# Designing a minibinder against a Klebsiella glycosyltransferase

The target, from a *Klebsiella pneumoniae* glycosyltransferase: MEPSELQHKIKKILAVGRLTYQKNFHRLINLWSKIDSTGWELCIVGEGDDYESLINLCQRLELNNIKIKKPDKNIQLLYKESSVLVMTSRYEGLPMVLIESKNFGLPVIAFDCKTGPAEIISNDGYLVDYSNDCEFLIKLEKLMFNHELRKELSLNAIKNSKELLL

The starting binder, an 82-residue minibinder: DSELDRLLNEFEAKLEEFYLEFVEIISNGQFGLVYDFRSRLDDTMEKYDAKIRGFPGYEEKMNARIGKYSRKLIQVKRDHNQ

Folding the sequences together gives this model.
């Protein structure tokens, strides 16, 4: 992705993964409910057994700006247009979405579950202590509302992507 | 707990099998297999997490093994790209 293409990103937060216990999108939705998300959309892409539970959580928290979508062939468009990728996994073996986000200049924020994100995230995102929801909220808000920070991290992600190409 | 340790050792043996498979996938340039590989790895991790979730203190012991192999897997990619 060329650096000049970064100006076309929109106010969308992206999360990609199976809707299962490992990815813990319930934690993400609860965090989202505690942030002023006016004008932003949280897009969760995946499928799995947690789908109904996640939908019910969104309804209970009265969140109208979350979309939970099945995987499709055009996932790359979501990487290109999104401003931040988030990961709230309990554990990761091979966190491919963190690797792929770099190719699209997509800054990331993830909990440090001690099993993968720390090996991939550097000056292109935030690695947050696993137990620290408060730090996650502060850092996510910083990414959402500081366009110059996002631009800097995006350029770093593109530079770093060349070391982890598949 | 000896049952927890037995399950964790069984789990680690499975993780070693995945690691050796990934070395082969990457060394043979079979990059189209990586997404299926990751899916099967996630299935295995979820299977063992479900088996051991009821044991007190399991999280640290399980995460230590997952972390060991996550570092090994990511290093295989880094070594290939150097």
């Amino acid at each position: 992705m060329e650096p000049s293409e970064l100006q076309h990103k929109i106010k969308k937060i992206l999360a990609v993964g199976r809707l299962t216990y490992q990815k813990n999108f319930h934690r993400l939705i609860n965090l989202w409910s505690k942030i002023d998300s006016t004008g932003w959309e949280l897009c969760i892409v995946g499928e799995g057994d947690d789908y109904e539970s996640l939908i019910n959580l969104c309804q209970r928290l009265e969140l109208n700006n979350i979309k939970i979508k099945k995987p499709d062939k055009n996932i790359q468009l979501l990487y290109k247009e999104s401003s931040v990728l988030v990961m709230t996994s309990r554990y990761e073996g091979l966190p491919m979405v963190l690797i792929e986000s770099k190719n699209f200049g997509l800054p990331v924020i993830a909990f440090d579950c001690k099993t993968g994100p720390a090996e991939i995230i550097s000056n292109d995102g935030y690695l947050v202590d696993y137990s620290n929801d408060c730090e996650f909220l502060i850092k996510l808000e910083k990414l959402m509302f500081n366009h110059e920070l996002r631009k800097e991290l995006s350029l770093n992600a593109i530079k770093n992507s060349k070391e982890l190409l598949l | 707990d000896s049952e927890l340790d037995r399950l964790l050792n069984e789990f680690e043996a499975k993780l070693e099998e995945f690691y050796l498979e990934f070395v082969e996938i990457i060394s043979n340039g079979q990059f189209g297999l990586v997404y299926d590989f990751r899916s099967r790895l996630d299935d295995t991790m979820e299977k063992y997490d479900a088996k051991i979730r009821g044991f007190p203190g399991y999280e640290e012991k399980m995460n230590a093994r997952i972390g060991k192999y996550s570092r090994k897997l990511i290093q295989v990619k880094r070594d290939h790209n150097q």

The site centred on the target's Y91–M96 stretch, with R18–K23 to one side and T115, E119, I120 and E163–L166 to the other. The binder engaged it mainly through helices 2 and 3. All structures and binding effects described here were computed, not measured. Each candidate was built on the best design so far, the baseline, and compared with it.

## 1. D49I+N63M+S70H

In the starting binder, D49 rested on target Y91 and N63 on T115, while S70 hydrogen-bonded to the backbone of target G93 and T115. The candidate was far less likely to bind, by the model. The binder shifted pose, with H70 keeping the G93 bond, losing the T115 bond and meeting target L94, E119 and I120. The ring may have been too bulky, although any of the three substitutions could have contributed.

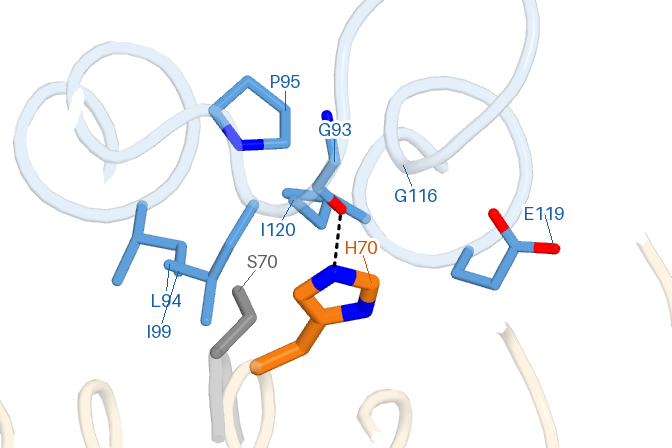
S70H near target G93, L94, E119 and I120, with the old binder laid onto the new pose (old side chain gray, new orange, target blue). These views use one predicted model apiece and draw its polar contacts as dashes; the text counts only contacts that most of the models share.

## 2. M45N+R53W+N81E

Binder M45 lay against target Y91 and G93, R53 against Y21, and N81 bonded to the backbone of E163 and L165. The modelled interface deteriorated. In an altered pose, N45 left target Y91 for a backbone bond to L94, W53 found no stable partner, and E81 only grazed K162. Losses at three separate places left the cause unresolved.

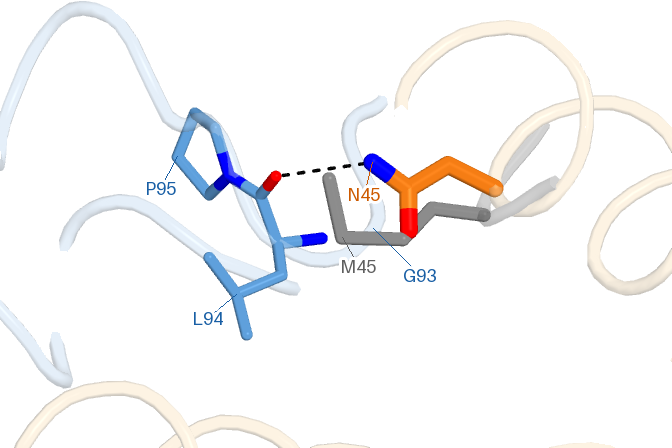
M45N beside target G93, L94 and P95, with the old binder laid onto the new pose.

## 3. F31Y+E46F+N63Y

Binder F31 had no steady partner, E46 formed a salt bridge with target R18 and a hydrogen bond with T20, and N63 touched T115. These substitutions were predicted to impair binding. Y31 stayed unengaged, Y63 moved to target Y91, and F46 merely brushed T20 and Y91. Binder D42 also lost its bonds to target Q22 and K23. Phenylalanine cannot replace a carboxylate's polar interactions, which was one plausible cost.

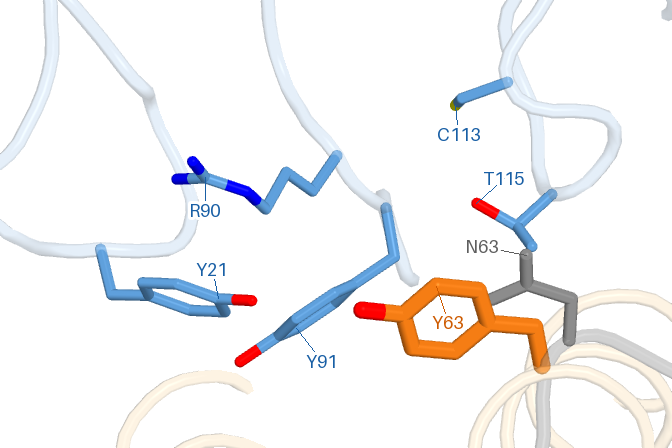
N63Y among target R90, Y91, C113 and T115.

## 4. L41I

Binder L41 sat against target G93. Its isomer was inferior by the score, and I41 made no lasting target contact. Isoleucine branches closer to the backbone than leucine, so its shape probably suited this spot poorly despite similar hydrophobicity.

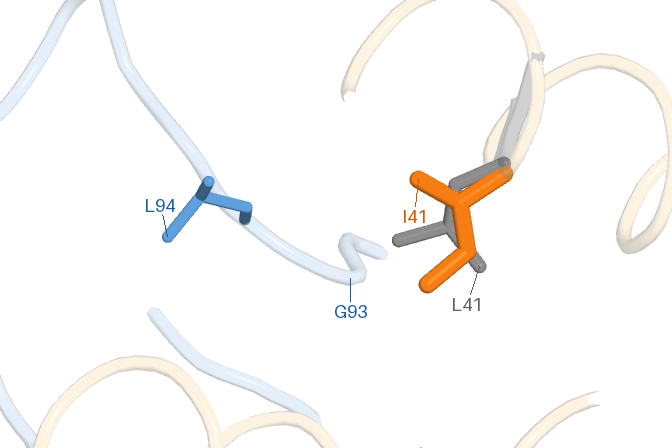
L41I next to target G93 and L94.

## 5. D49A

Binder D49 packed against target Y91. With alanine there, the design was less likely to bind, by the model. A49 still touched Y91, but binder D42 lost its salt bridge to target K23, and binder R38 no longer lay near that lysine. The local contacts did not explain the decline.

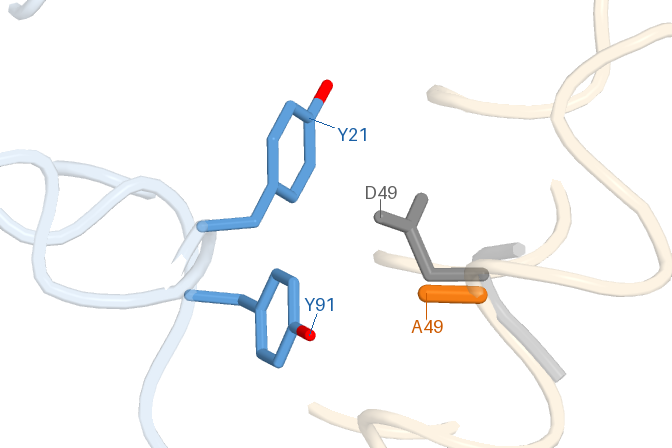
D49A beside target Y21 and Y91.

## 6. F31H+R38Q+I66A

Binder F31 was unengaged, R38 lay on target L94 and M96 near the like-charged K23, and I66 touched Y91 and T115. Predicted binding was essentially unchanged, so the baseline stayed. H31 reached target L166, Q38 kept only M96, and A66 kept only T115. Relief of charge repulsion may have offset the reduced packing and another loss of binder D42's salt bridge.

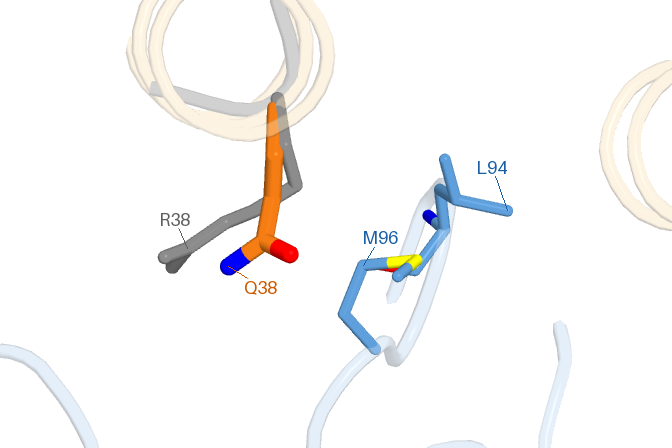
R38Q near target L94 and M96.

## 7. E46L+N63R+S70E

Binder E46 bonded to target R18 and T20, N63 touched T115, and S70 bonded to the G93 and T115 backbone. The modelled interface deteriorated sharply. R63 gained hydrogen bonds to target Y130 and the R90 backbone, but L46 retained only packing on T20. E70 lost both of serine's bonds while pressing against target G93, P95, T115, G116 and E119. The new bonds apparently could not compensate.

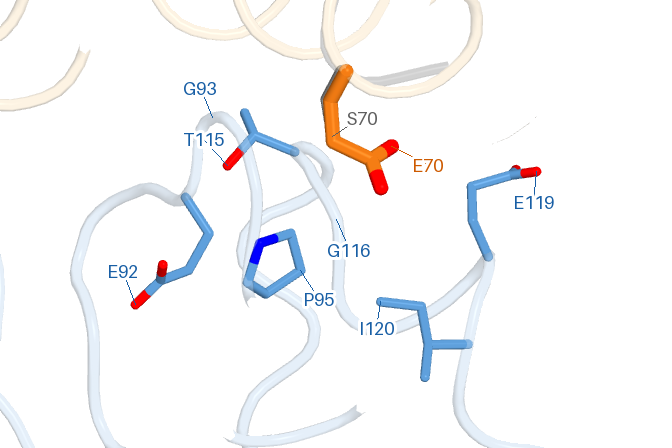
S70E, one of three substitutions, amid target G93, P95, T115, G116 and E119.

## 8. S70E

Here binder S70, with its bonds to the target G93 and T115 backbone, was replaced on its own. Glutamate was predicted to impair binding severely, so it alone could account for a large loss in candidate 7. Both bonds vanished again, and binder I74 lost contact with target E119. The likely problem was a long, acidic side chain beside E119, in a space that fitted a small hydroxyl.

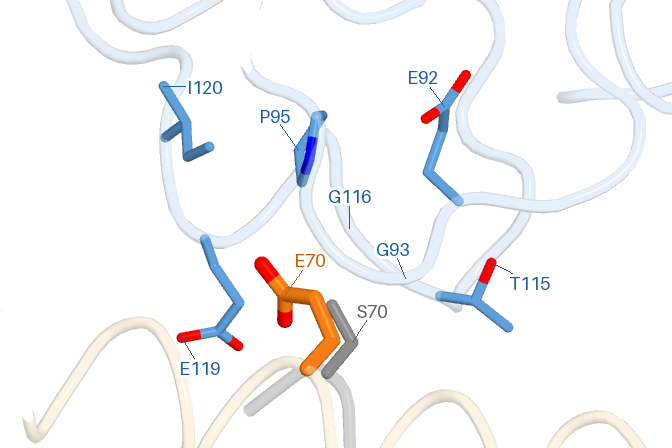
S70E alone, amid target G93, P95, T115, G116 and E119.

## 9. D43N+I66P+L73R

Binder D43 formed a salt bridge with target R18, I66 rested on Y91 and T115, and L73 on L94. The result was far inferior by the score, and the model could not place the binder reliably. Each substitution was suspect on chemical grounds: asparagine removed a paired charge, proline could disrupt helix 3, and arginine brought charge to a hydrophobic contact.

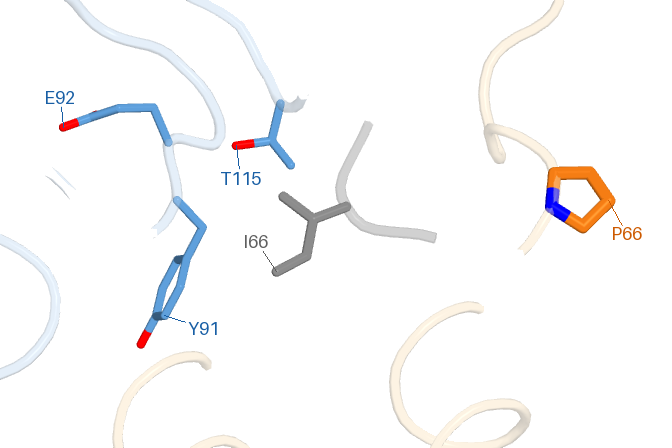
I66P near target Y91, E92 and T115, with the variant laid onto the earlier design's pose.

## 10. R38E

Binder R38 packed on target L94 and M96, close to the positive K23. Reversing its charge improved the modelled interface, and R38E entered the baseline. E38 stayed on M96 and hydrogen-bonded to its backbone, while binder E46 gained a bond to the target Q22 backbone. The new bonds and the removal of repulsion from K23 probably outweighed E38's proximity to the acidic target E92.

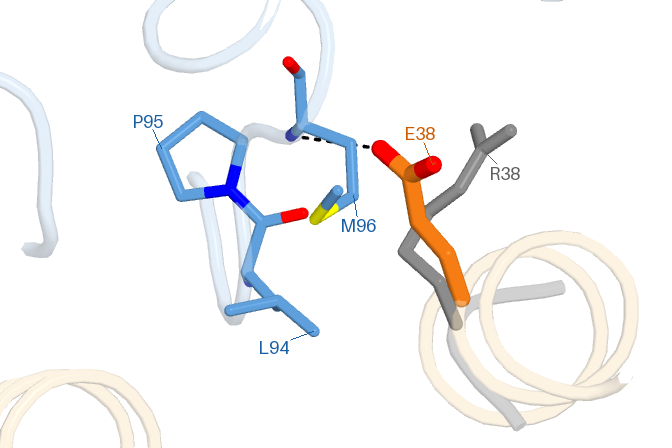
R38E beside target L94, P95 and M96.

## 11. N9D+M45L+K77I

In the new baseline, binder N9 had no steady target contact, M45 touched target Y91, E92 and G93, and K77 lay on I99 and L166. This candidate was more likely to bind, by the model, and all three substitutions were carried forward. D9 remained unengaged, L45 kept Y91, and I77 settled on target L164 and L166. Binder F31 and V34 also reached L166, and D49 bonded to Y91. A better hydrophobic cluster around L166 was a plausible reason, though no substitution was tested alone.

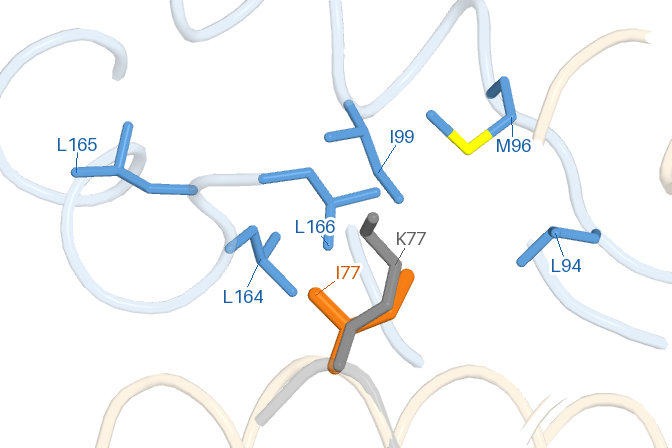
K77I among target I99, L164, L165 and L166.

## 12. M62R+I66K+N81D

Binder M62 had no regular partner, I66 packed on target Y91 and T115, and N81 bonded to the E163 and L165 backbone. The combination was predicted to impair binding greatly. The pose changed: K66 bonded to target T115 and the G93 backbone, D81 bonded to N103, and R62 stayed unengaged. Unlike asparagine, aspartate cannot donate a side-chain hydrogen bond, which may have mattered alongside the lost packing at binder position 66.

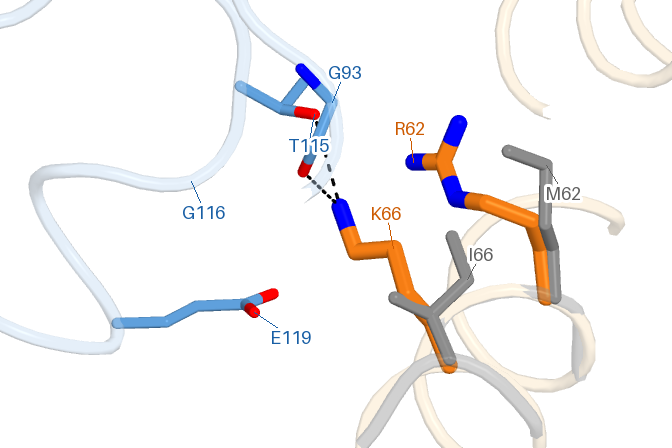
I66K and M62R with target G93, T115, G116 and E119, the old binder laid onto the new pose.

## 13. L41Q+Y58V+N63V

Binder L41 touched target G93, N63 touched T115, and Y58 had no steady target contact. The candidate was about level by the score and was not adopted. V63 kept T115 and V58 stayed unengaged, while Q41 kept G93 and added a bond to the L94 backbone. Binder D42 lost its bonds to target Q22 and K23. Glutamine, like leucine, is unbranched at its first side-chain carbon, perhaps explaining why it held the contact that isoleucine had lost.

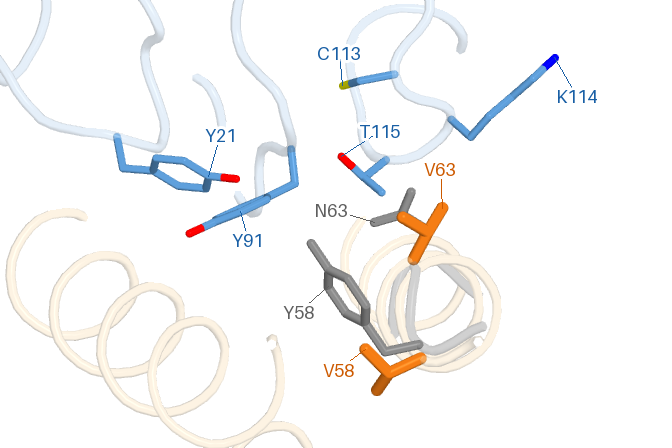
N63V and Y58V with target Y21, Y91, K114 and T115.

## 14. D42N+L45M+L73M

Binder D42 bonded to target Q22 and K23 but lay near the like-charged E92, while L45 packed on Y91 and L73 on L94. The modelled interface neither improved nor deteriorated appreciably, and the baseline stood. N42 kept the Q22 bond, both methionines preserved the leucines' contacts, and M45 added target G93. Neutralizing binder position 42 removed an attraction and a repulsion, which may have cancelled.

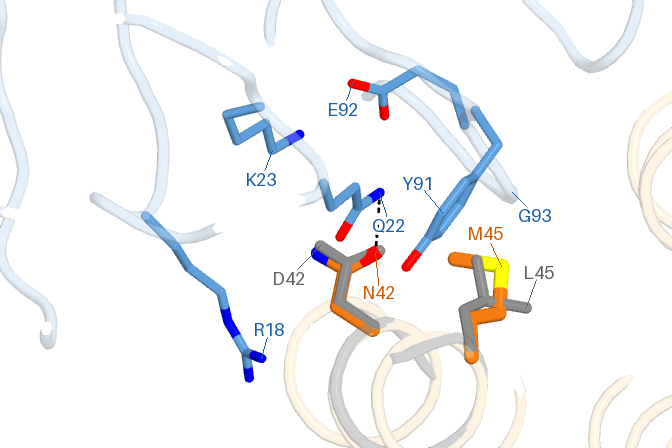
D42N and L45M with target Q22, K23, Y91, E92 and G93.

## 15. E38N+R53I+I77P

Binder E38 bonded to the target M96 backbone, R53 rested on Y21, and I77 on L164 and L166. The model made this candidate much less likely to bind. In a different pose, N38 touched M96 without the bond, and neither I53 nor P77 held a target contact. Proline may have distorted helix 3, but its effect could not be separated from the other losses.

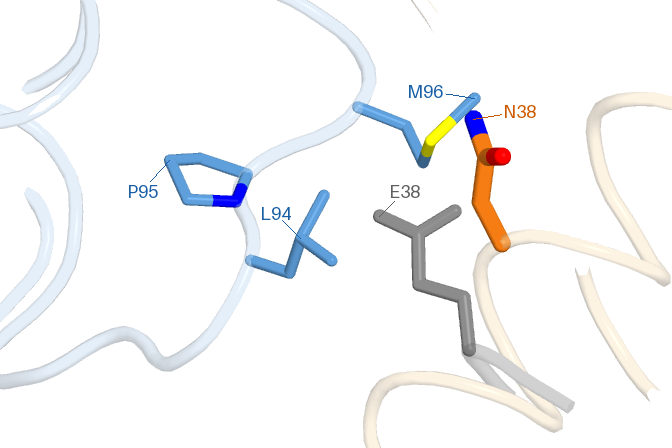
E38N near target L94, P95 and M96.

## 16. F31K

Binder F31 lay against target L166. Lysine made little difference to predicted binding and was not kept. K31 also touched L166, presumably through its hydrocarbon stem, suggesting that this contact did not require an aromatic ring.

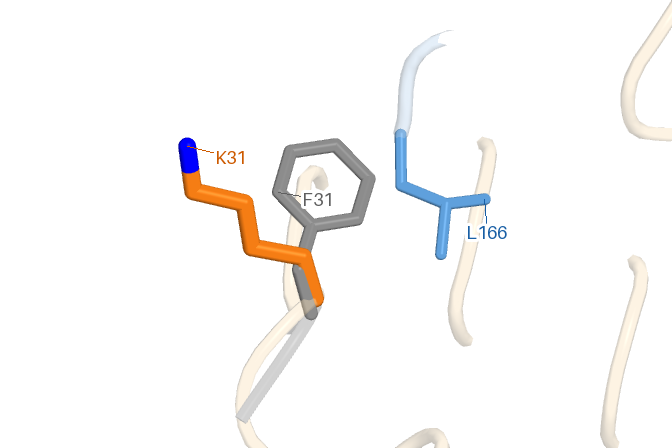
F31K beside target L166.

## 17. E38D+D49E+R78K

Binder E38 bonded to the target M96 backbone and D49 to Y91, while R78 bonded to the E119 backbone and formed a salt bridge with E163. The candidate was comparable by the score, leaving the baseline in place. D38 and E49 lost their hydrogen bonds but kept their packing, and E49 also reached target Y21. K78 kept the E119 bond without the salt bridge. Preserving all three charges may have softened these changes.

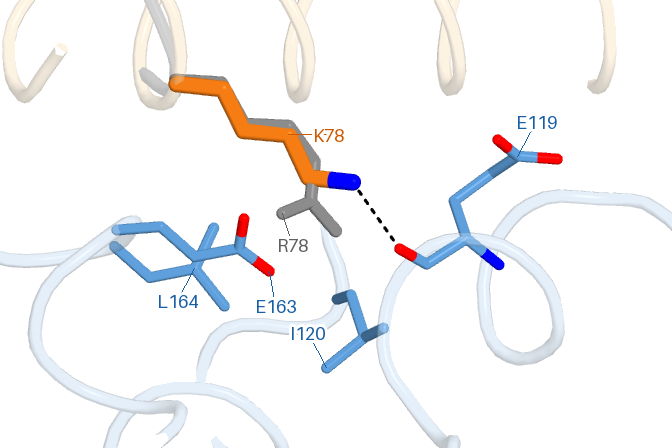
R78K among target E119, I120, E163 and L164.

## The best design and what the target wants

Candidate 11 was the overall best, carrying N9D+R38E+M45L+K77I: DSELDRLLDEFEAKLEEFYLEFVEIISNGQFGLVYDFESRLDDTLEKYDAKIRGFPGYEEKMNARIGKYSRKLIQVIRDHNQ

Its interface was modelled with confidence, and it was predicted to bind far better than the starting design.

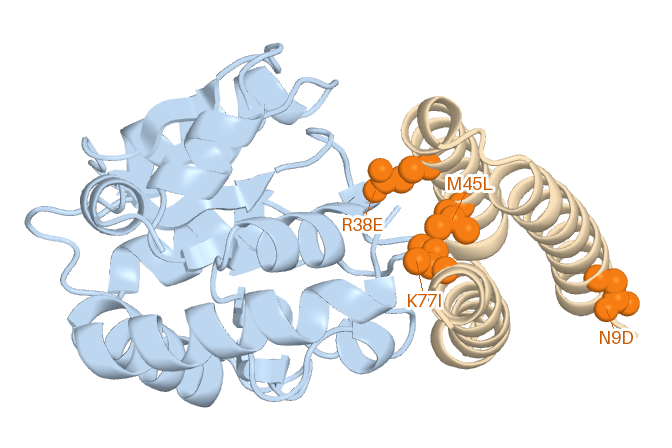
The final complex, with the target pale blue, the binder pale orange and side chains that differ from the start as orange spheres.

The predictions favored hydrophobic cover across the middle of the site: binder F22, F37 and L73 on target L94, V34 and Y35 on M96, and L45 and I66 on Y91. They also favored I77 against target L164 and L166, although that gain came with other substitutions. Binder position 31 tolerated lysine, and positions 45 and 73 tolerated methionine in combination.

The clearest preferences came from single substitutions in the binder. Position 70 favored serine, small and able to bond to the target backbone, far above glutamate. Position 38 favored glutamate over arginine, position 41 leucine over isoleucine, and position 49 aspartate over alanine. At the edges, the best design kept polar binder residues: D43 and E46 facing target R18–Q22, R78 reaching E119 and E163, and N81 on the E163 and L165 backbone. The salt bridge from binder D42 to target K23 appeared dispensable.

The predictions argued against bulk or negative charge at binder position 70, arginine at 38 and early branching at 41. On the weaker evidence of combined substitutions, they also discouraged proline in helix 3, hydrophobic residues at 46 and acidic residues at 81.